The target is an aldo/keto reductase from Agaricomycetes.

Target sequence: MSTPSVVSDVKPKVQYRRLGKCGLRVSVPILGAMSFGDPRWASWVIEEDKALEVLKAAWDRGINTIDTANHYSNGVSEEIVGKFLRKYDIPRHKIIILTKCFFPVPDDPEMHAWEHPELQQTRDYVNQAGLSRQGIFNQVEVSLQRLGTDYIDLLQVHRYNFDTTPEETMEAFHDLIKAGKIRYIGASSM

Starting minibinder: MVILASKSEDVPTIYLFSDPDDDDDEDPIDLLDQLLDGGSYDEFDDDDDDFFEDVLRKLEKRRR

In silico complex, binder last:
């Protein structure tokens, strides 16, 4: 009489898969940080103290991948992710930080960038958005400051437009990889 | 507190949202554990043109 093989019906746990076809292995699921930020931006936003609690709970359960953007709560989402890393002493090399760039990031906590295309005709924002070399470099620099880290694991194009050639955009991303400021690039579909 | 997941990928992204009209006491740890144990969750389209409207629509559906 054969004994049954070990039953694989262990309570489902966080699994890890390659992201697309690249070698980066992300937790299933990824924790999205769109709703972590400043409730003045939107009523469904979870403020910092609760957001830190959720991030810690997810980390403790094996979630290793956080997906934020400079757009979310006008930078406050990225700041909260940075505070999470510091508050709980999360080892930076064991966690995967995804972020995005495209939209200008207004100073006003209530402003939604997509409602204000006029910002692109201002000194303070004209080169702080989009997919030009200058726009990408500026957005990444400030994202790194908010996140409190020297690199982003994967930078996503949040939206695409035709204002910049793909060649300029991809060369800027390639140079950021060579500089060690980002490790992968992607496009937001999530 | 409400959990939603993106529907567009083989690696889902989950989101927790504040619902100020929800009078239930929601524990984010319990919600997360239910999801990780294979629980159901609502899905939404994360296309930026409709993103916030999709989130609000999902929250309104859960109230009905």
């Amino acid at each position: 009489m054969s004994t049954p093989s070990v039953v694989s019906d262990v309570k489902p746990k966080v699994q890890y898969r390659r992201l697309g076809k690249c070698g980066l292995r992300v937790s299933v699921p990824i924790l999205g940080a769109m709703s972590f930020g400043d409730p003045r931006w939107a009523s469904w936003v979870i403020e910092e103290d609760k957001a830190l609690e959720v991030l810690k709970a997810a980390w403790d359960r094996g979630i290793n991948t956080i997906d934020t953007a400079n757009h979310y709560s006008n930078g406050v989402s990225e700041e909260i992710v940075g505070k999470f890393l510091r508050k709980y002493d999360i080892p930076r090399h064991k966690i995967i930080i995804l972020t995005k760039c495209f939209f200008p990031v207004p100073d006003d906590p209530e402003m939604h960038a997509w409602e204000h295309p006029e910002l692109q005709q201002t000194r303070d924002y004209v080169n702080q958005a989009g997919l030009s070399r200058q726009g990408i470099f500026n957005q990444v620099e400030v994202s790194l400051q908010r996140l409190g880290t020297d690199y982003i694991d994967l930078l996503q194009v949040h939206r695409y437009n035709f204002d910049t050639t793909p060649e300029e955009t991809m060369e800027a991303f390639h140079d950021l990889i060579k500089a060690g400021k980002i490790r992968y690039i992607g496009a937001s579909s999530m | 507190m409400v959990i939603l997941a993106s529907k567009s990928e083989d690696v889902p992204t989950i989101y927790l949202f504040s619902d100020p009209d929800d009078d239930d006491d929601e524990d984010p740890i319990d919600l997360l554990d239910q999801l990780l144990d294979g629980g159901s969750y609502d899905e939404f389209d994360d296309d930026d043109d409709d993103f916030f409207e999709d989130v609000l629509r999902k929250l309104e559906k859960r109230r009905r």

None of these binders was made or tested; every structure and binding effect is a prediction.

## Mutant 1: V55Y + L56F

All told, the V55Y + L56F variant was predicted to bind more weakly. In the binder's second helix, Val55 had rested against target Trp44, which Leu56 only grazed. The mutant could not be placed reliably, so crowding by the new rings is only a guess.

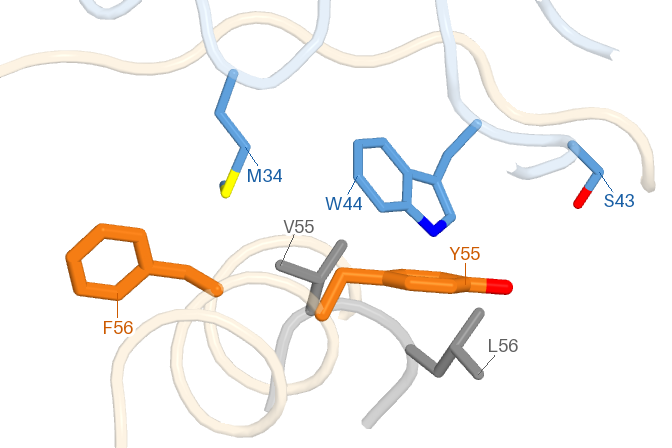
V55Y + L56F near target Met34, Ser43 and Trp44, with old side chains gray, new ones orange and target residues blue. In every panel, a dashed line is a polar contact in that particular model; the text counts only contacts that most of the models share.

## Mutant 2: L36N + D47Y

With L36N + D47Y, the target was expected to find the binder a looser partner. Leu36, in the binder's first helix, had lain against target Val14, Pro29 and Arg61, while loop residue Asp47 just brushed target Arg159. No dependable pose emerged, but asparagine may be too polar for that largely hydrophobic patch.

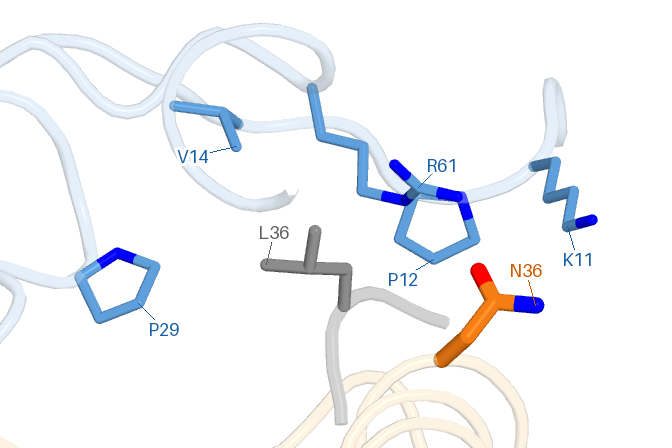
L36N, laid onto the parent's pose, near target Val14, Pro29 and Arg61.

## Mutant 3: L16I + F52M + L56E

The L16I + F52M + L56E variant probably bound more strongly, by prediction, and became the parent. On the binder's second strand, Ile16 kept the backbone hydrogen bond to target Ser35 and also reached Ile46. Phe52 had met target Trp41 and Trp44; Met52 met Ala42, Trp44, His112 and Trp114, perhaps because a flexible chain settles more easily among rings. Glu56 still only grazed Trp44, and binder Asp37 gained a salt bridge to target Lys13.

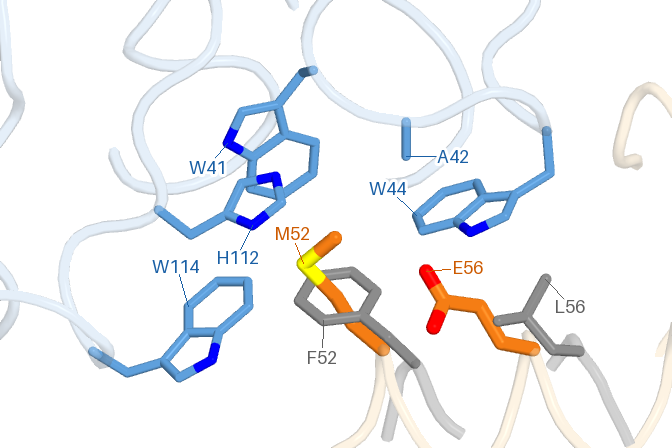
F52M + L56E near target Trp41, Trp44, His112 and Trp114.

## Mutant 4: Y15R + L32Q + D33E

Relative to the parent, Y15R + L32Q + D33E made a far poorer binder in the model. Strand residue Tyr15 had covered target Gly32 and Met34. In the first helix, Leu32 had sat against target Ala57, Ala58 and Arg61, and Asp33 had paired with that arginine. The mutant's placement was uncertain, but making two packing residues strongly polar plausibly hurt.

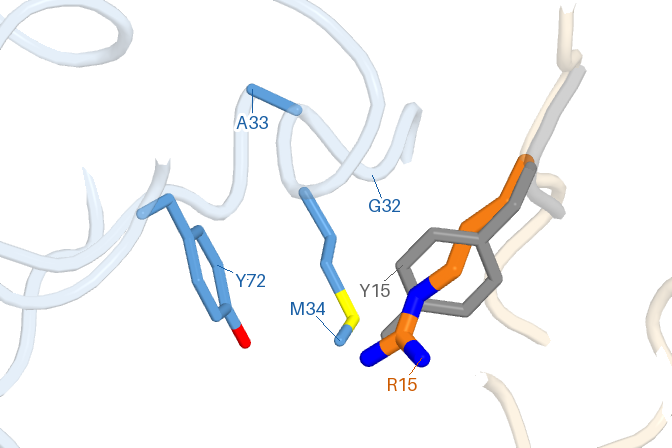
Y15R near target Gly32, Ala33, Met34 and Tyr72.

## Mutant 5: F51D + E56N

Overall, F51D + E56N left predicted binding about the same, and the parent stayed. Both sit in the second helix. Asp51 gave up phenylalanine's contact with target Met34 and only brushed Trp114, while Asn56 turned a glancing contact with target Trp44 into a hydrogen bond. These changes may have cancelled, or neither mattered much.

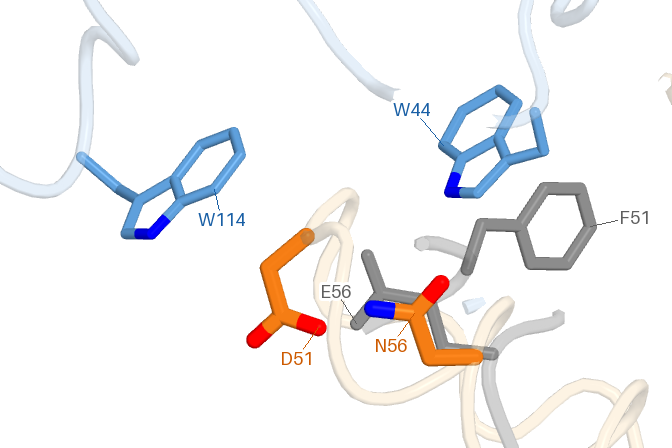
F51D + E56N near target Trp44 and Trp114, with the old binder laid onto the new pose.

## Mutant 6: M1A + P12I

M1A + P12I gave the target a tighter predicted partner and was carried forward. Ala1 lost methionine's contact with target Ile46. Ile12, like the proline, touched target Val28 and paired its backbone with Ile30, but its branched side chain should suit a strand better. Binder Asp27 gained a salt bridge to target Lys50, while Asp10 and Val11 let go of target Arg17.

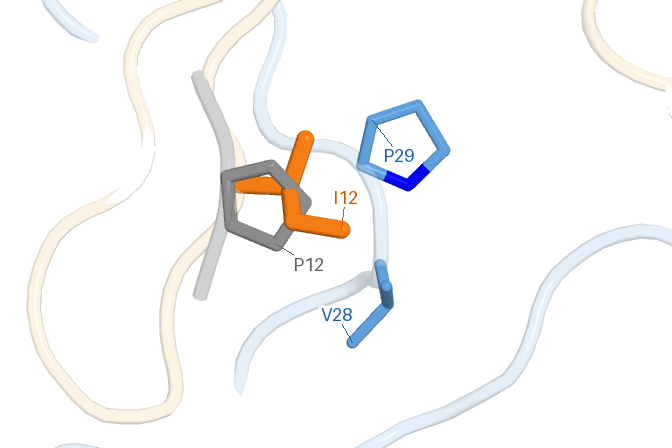
P12I beside target Val28 and Pro29.

## Mutant 7: F44W + E56I

The F44W + E56I variant was computed to bind about as strongly, and was not kept. In the parent, loop residue Phe44 touched target Met34 and Glu56 lay against target Trp44; neither replacement held a lasting contact. The pose shifted, and new hydrogen bonds from binder Tyr41 to the backbone of target Lys13 and Val28 may have compensated.

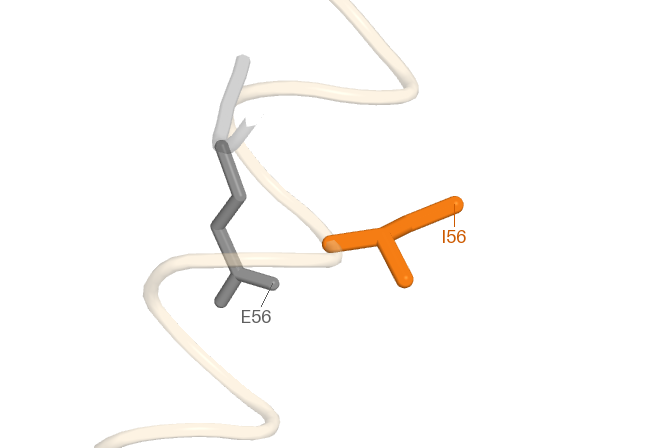
E56I, with the old binder laid onto the new pose and no target residue close enough to draw.

## Mutant 8: V11I + L35F + S40E

Compared with the parent, V11I + L35F + S40E made a better predicted binder and replaced it. Ile11 kept valine's contact with target Ile30, and loop residue 40 stayed clear of the target. In the first helix, Phe35 reached target Pro29, which leucine had not held. Rings stack well against proline, so this may have helped, as may binder Asp10 regaining target Arg17.

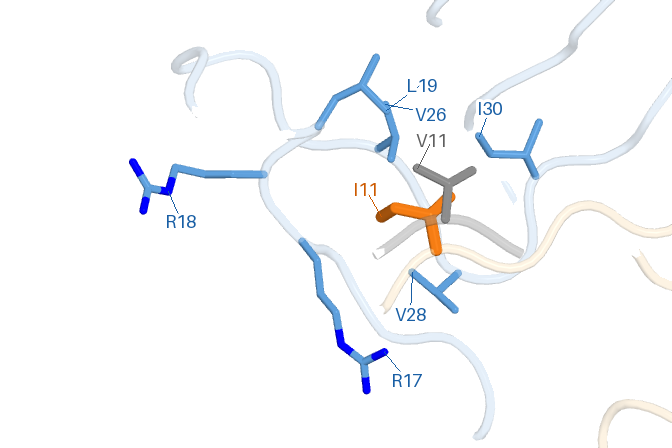
V11I near target Arg17, Val26, Val28 and Ile30.

## Mutant 9: F44I + R63K

On balance, F44I + R63K strengthened predicted binding, and this mutant became the parent. Ile44 lost phenylalanine's contact with target Met34, and position 63, in the second helix, had no lasting contact before or after. Binder Phe51 and Met52 also shed contacts, so the interface does not explain the gain.

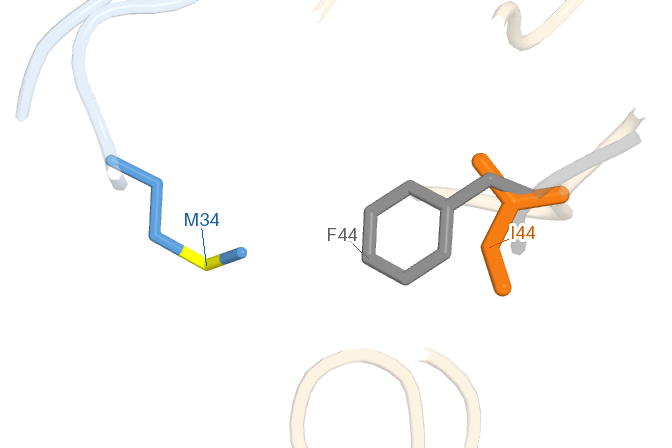
F44I near target Met34.

## Mutant 10: S8D + S18P + D27E

With S8D + S18P + D27E built in, the target was predicted to hold the binder more loosely. Position 8 remained off the interface, and Glu27 preserved the salt bridge to target Lys50. Pro18, just past the second strand, still touched target Trp44 and Ile46 but lost serine's backbone hydrogen bond to Trp44. Proline has no amide hydrogen and restricts the backbone, making it the likeliest cause.

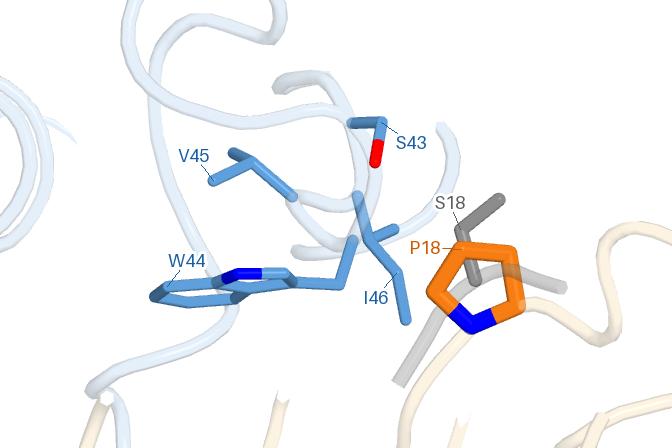
S18P beside target Ser43, Trp44, Val45 and Ile46.

## Mutant 11: D10E + I29L + D33E

The D10E + I29L + D33E variant probably bound less strongly, according to the model. Glu10 kept its hold on target Arg17, and Glu33 kept the salt bridge to target Arg61. Leu29 still touched target Glu53 but traded Ala57 for Val54. Binder Pro28 lost target Val54 and Leu32 lost Arg61, suggesting that the first helix sat less snugly.

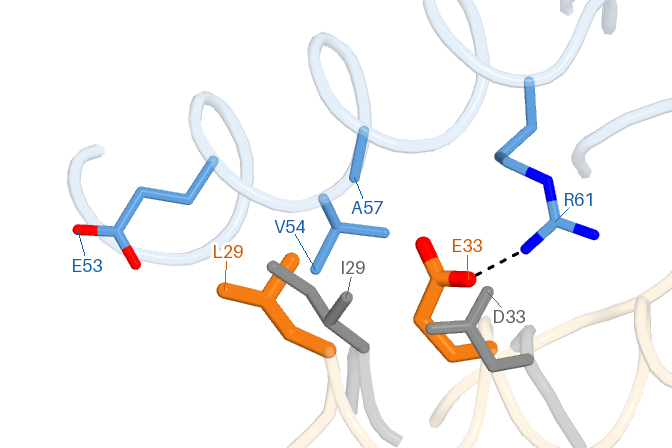
I29L + D33E near target Glu53, Val54, Ala57 and Arg61.

## Mutant 12: E9G + Q34S

Against the parent, E9G + Q34S made a roughly equivalent predicted binder and was set aside. Neither loop position 9 nor helix position 34 engaged the target, before or after. Binder Asp10 lost its backbone hydrogen bond to target Arg17, apparently at little cost.

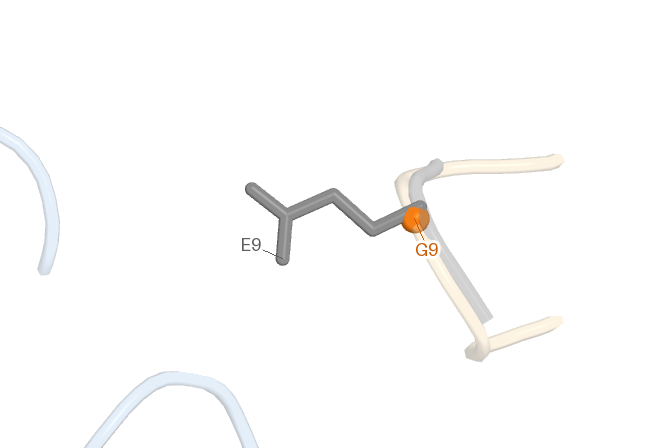
E9G, with no target residue close enough to draw.

## Mutant 13: F35M + L36F

Taken together, F35M + L36F weakened predicted binding. Met35 only skimmed target Pro29, where the ring had rested. Phe36 kept target Pro29 and Arg61 and exchanged Lys13 for Val14 and Ile63. Touching more residues was evidently not enough; the first helix may fit best with the ring at 35 and leucine at 36.

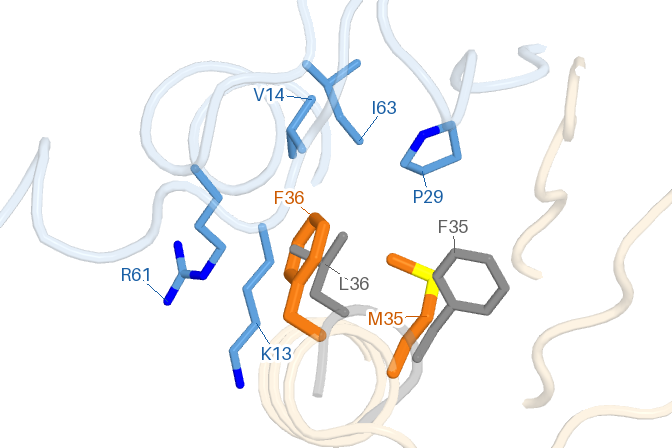
F35M + L36F near target Lys13, Val14, Pro29, Arg61 and Ile63.

## Mutant 14: Y15I + F17Y + S18D

Y15I + F17Y + S18D left the target with a looser partner in the prediction. Ile15 still met target Gly32 and Met34, but Tyr17 retained only Trp44, losing phenylalanine's contacts with Met34 and Ser35. Asp18 kept the backbone bond to target Trp44 but lost Ile46, as did binder Ile16. This end of the strand may have little room for a new hydroxyl or charge.

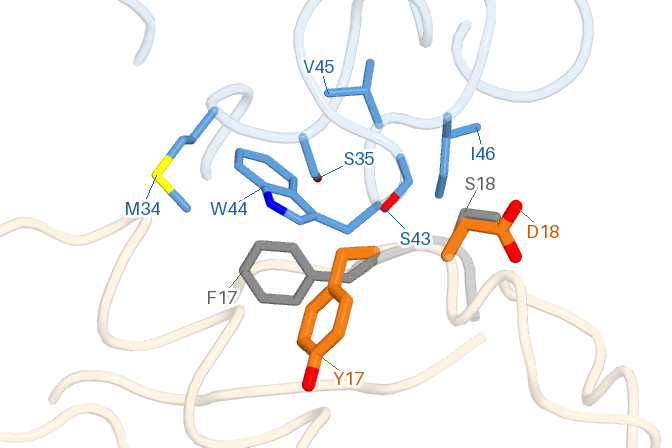
F17Y + S18D near target Met34, Ser35, Trp44 and Ile46.

## Mutant 15: Y15E + D49H

The Y15E + D49H variant was expected to bind less strongly. Glu15 still touched target Gly32 but swapped packing against Met34 for a hydrogen bond to its backbone, and binder Phe17 lost Met34 too. In the loop, His49 gave up aspartate's faint contact with target Arg159. The polar bond probably could not repay the lost hydrophobic cover.

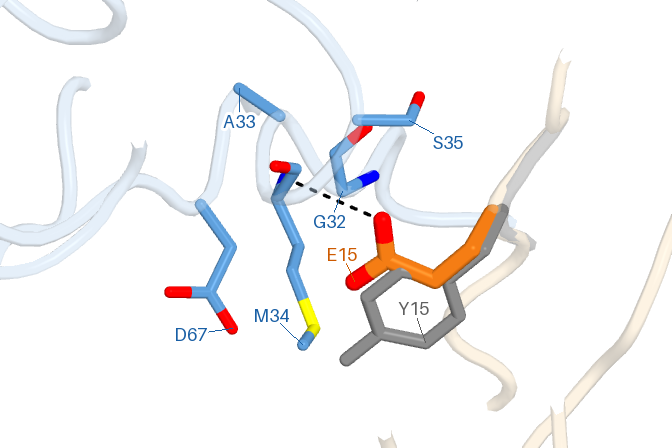
Y15E near target Gly32, Met34, Ser35 and Asp67.

## Mutant 16: T13S + I14V + Y15N

Relative to the parent, T13S + I14V + Y15N made a poorer predicted binder. Each edit shrank a strand side chain. Ser13 merely grazed target Ile30, where threonine had packed. Val14 kept the backbone pairing and its contact with target Pro29 but lost Leu31. Asn15 kept target Gly32 but lost Met34, as did binder Phe17. Backbone pairing seemed to need full side-chain packing around it.

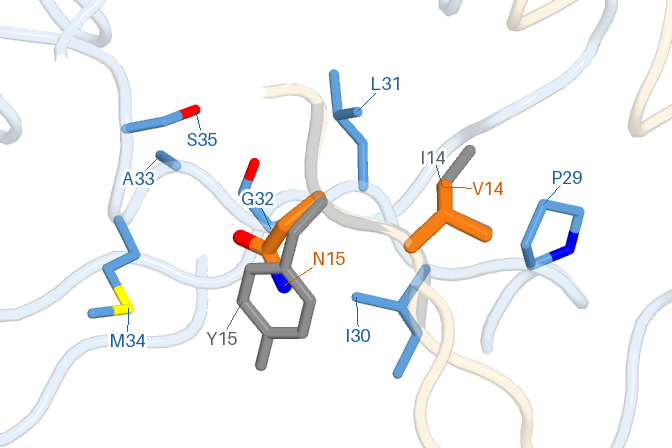
I14V + Y15N near target Pro29, Leu31, Gly32 and Met34.

## The best design

Mutant 9 was the best overall, with a confidently modelled interface and far stronger predicted binding than the start. It carried M1A + V11I + P12I + L16I + L35F + S40E + F44I + F52M + L56E + R63K. These edits arrived in groups, so none can be credited alone.

Final sequence: AVILASKSEDIITIYIFSDPDDDDDEDPIDLLDQFLDGGEYDEIDDDDDDFMEDVERKLEKRKR

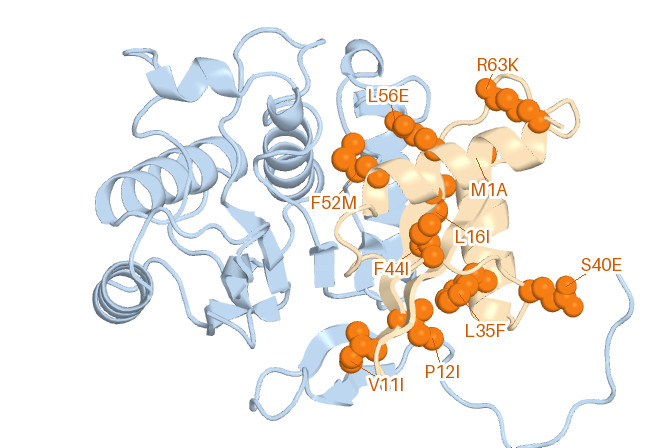
The final complex, target pale blue and binder pale orange, with side chains that differ from the start as orange spheres.

## What this target wants

The predictions favor a binder strand that pairs with the backbone of target Ile30 and Gly32, with branched side chains at binder positions 11 to 14 and 16. They favor Tyr15 and Phe17 over target Met34, and Ser18 bonded to the backbone of target Trp44. Every mutant that replaced Tyr15 or Ser18 fared worse, though always alongside other edits.

In the first helix, they favor hydrophobic Ile29 and Leu32 against target Ala57, and Phe35 and Leu36 against target Pro29. Acidic binder residues 27, 33 and 37 meet target Lys50, Arg61 and Lys13, respectively. In the second helix, flexible Met52 suits the target's tryptophans, while positions 51 and 56 appear more tolerant.

The predictions argue against shrinking the strand's side chains, making its packing residues or Leu32 and Leu36 polar, putting proline at 18, or placing rings at both 55 and 56.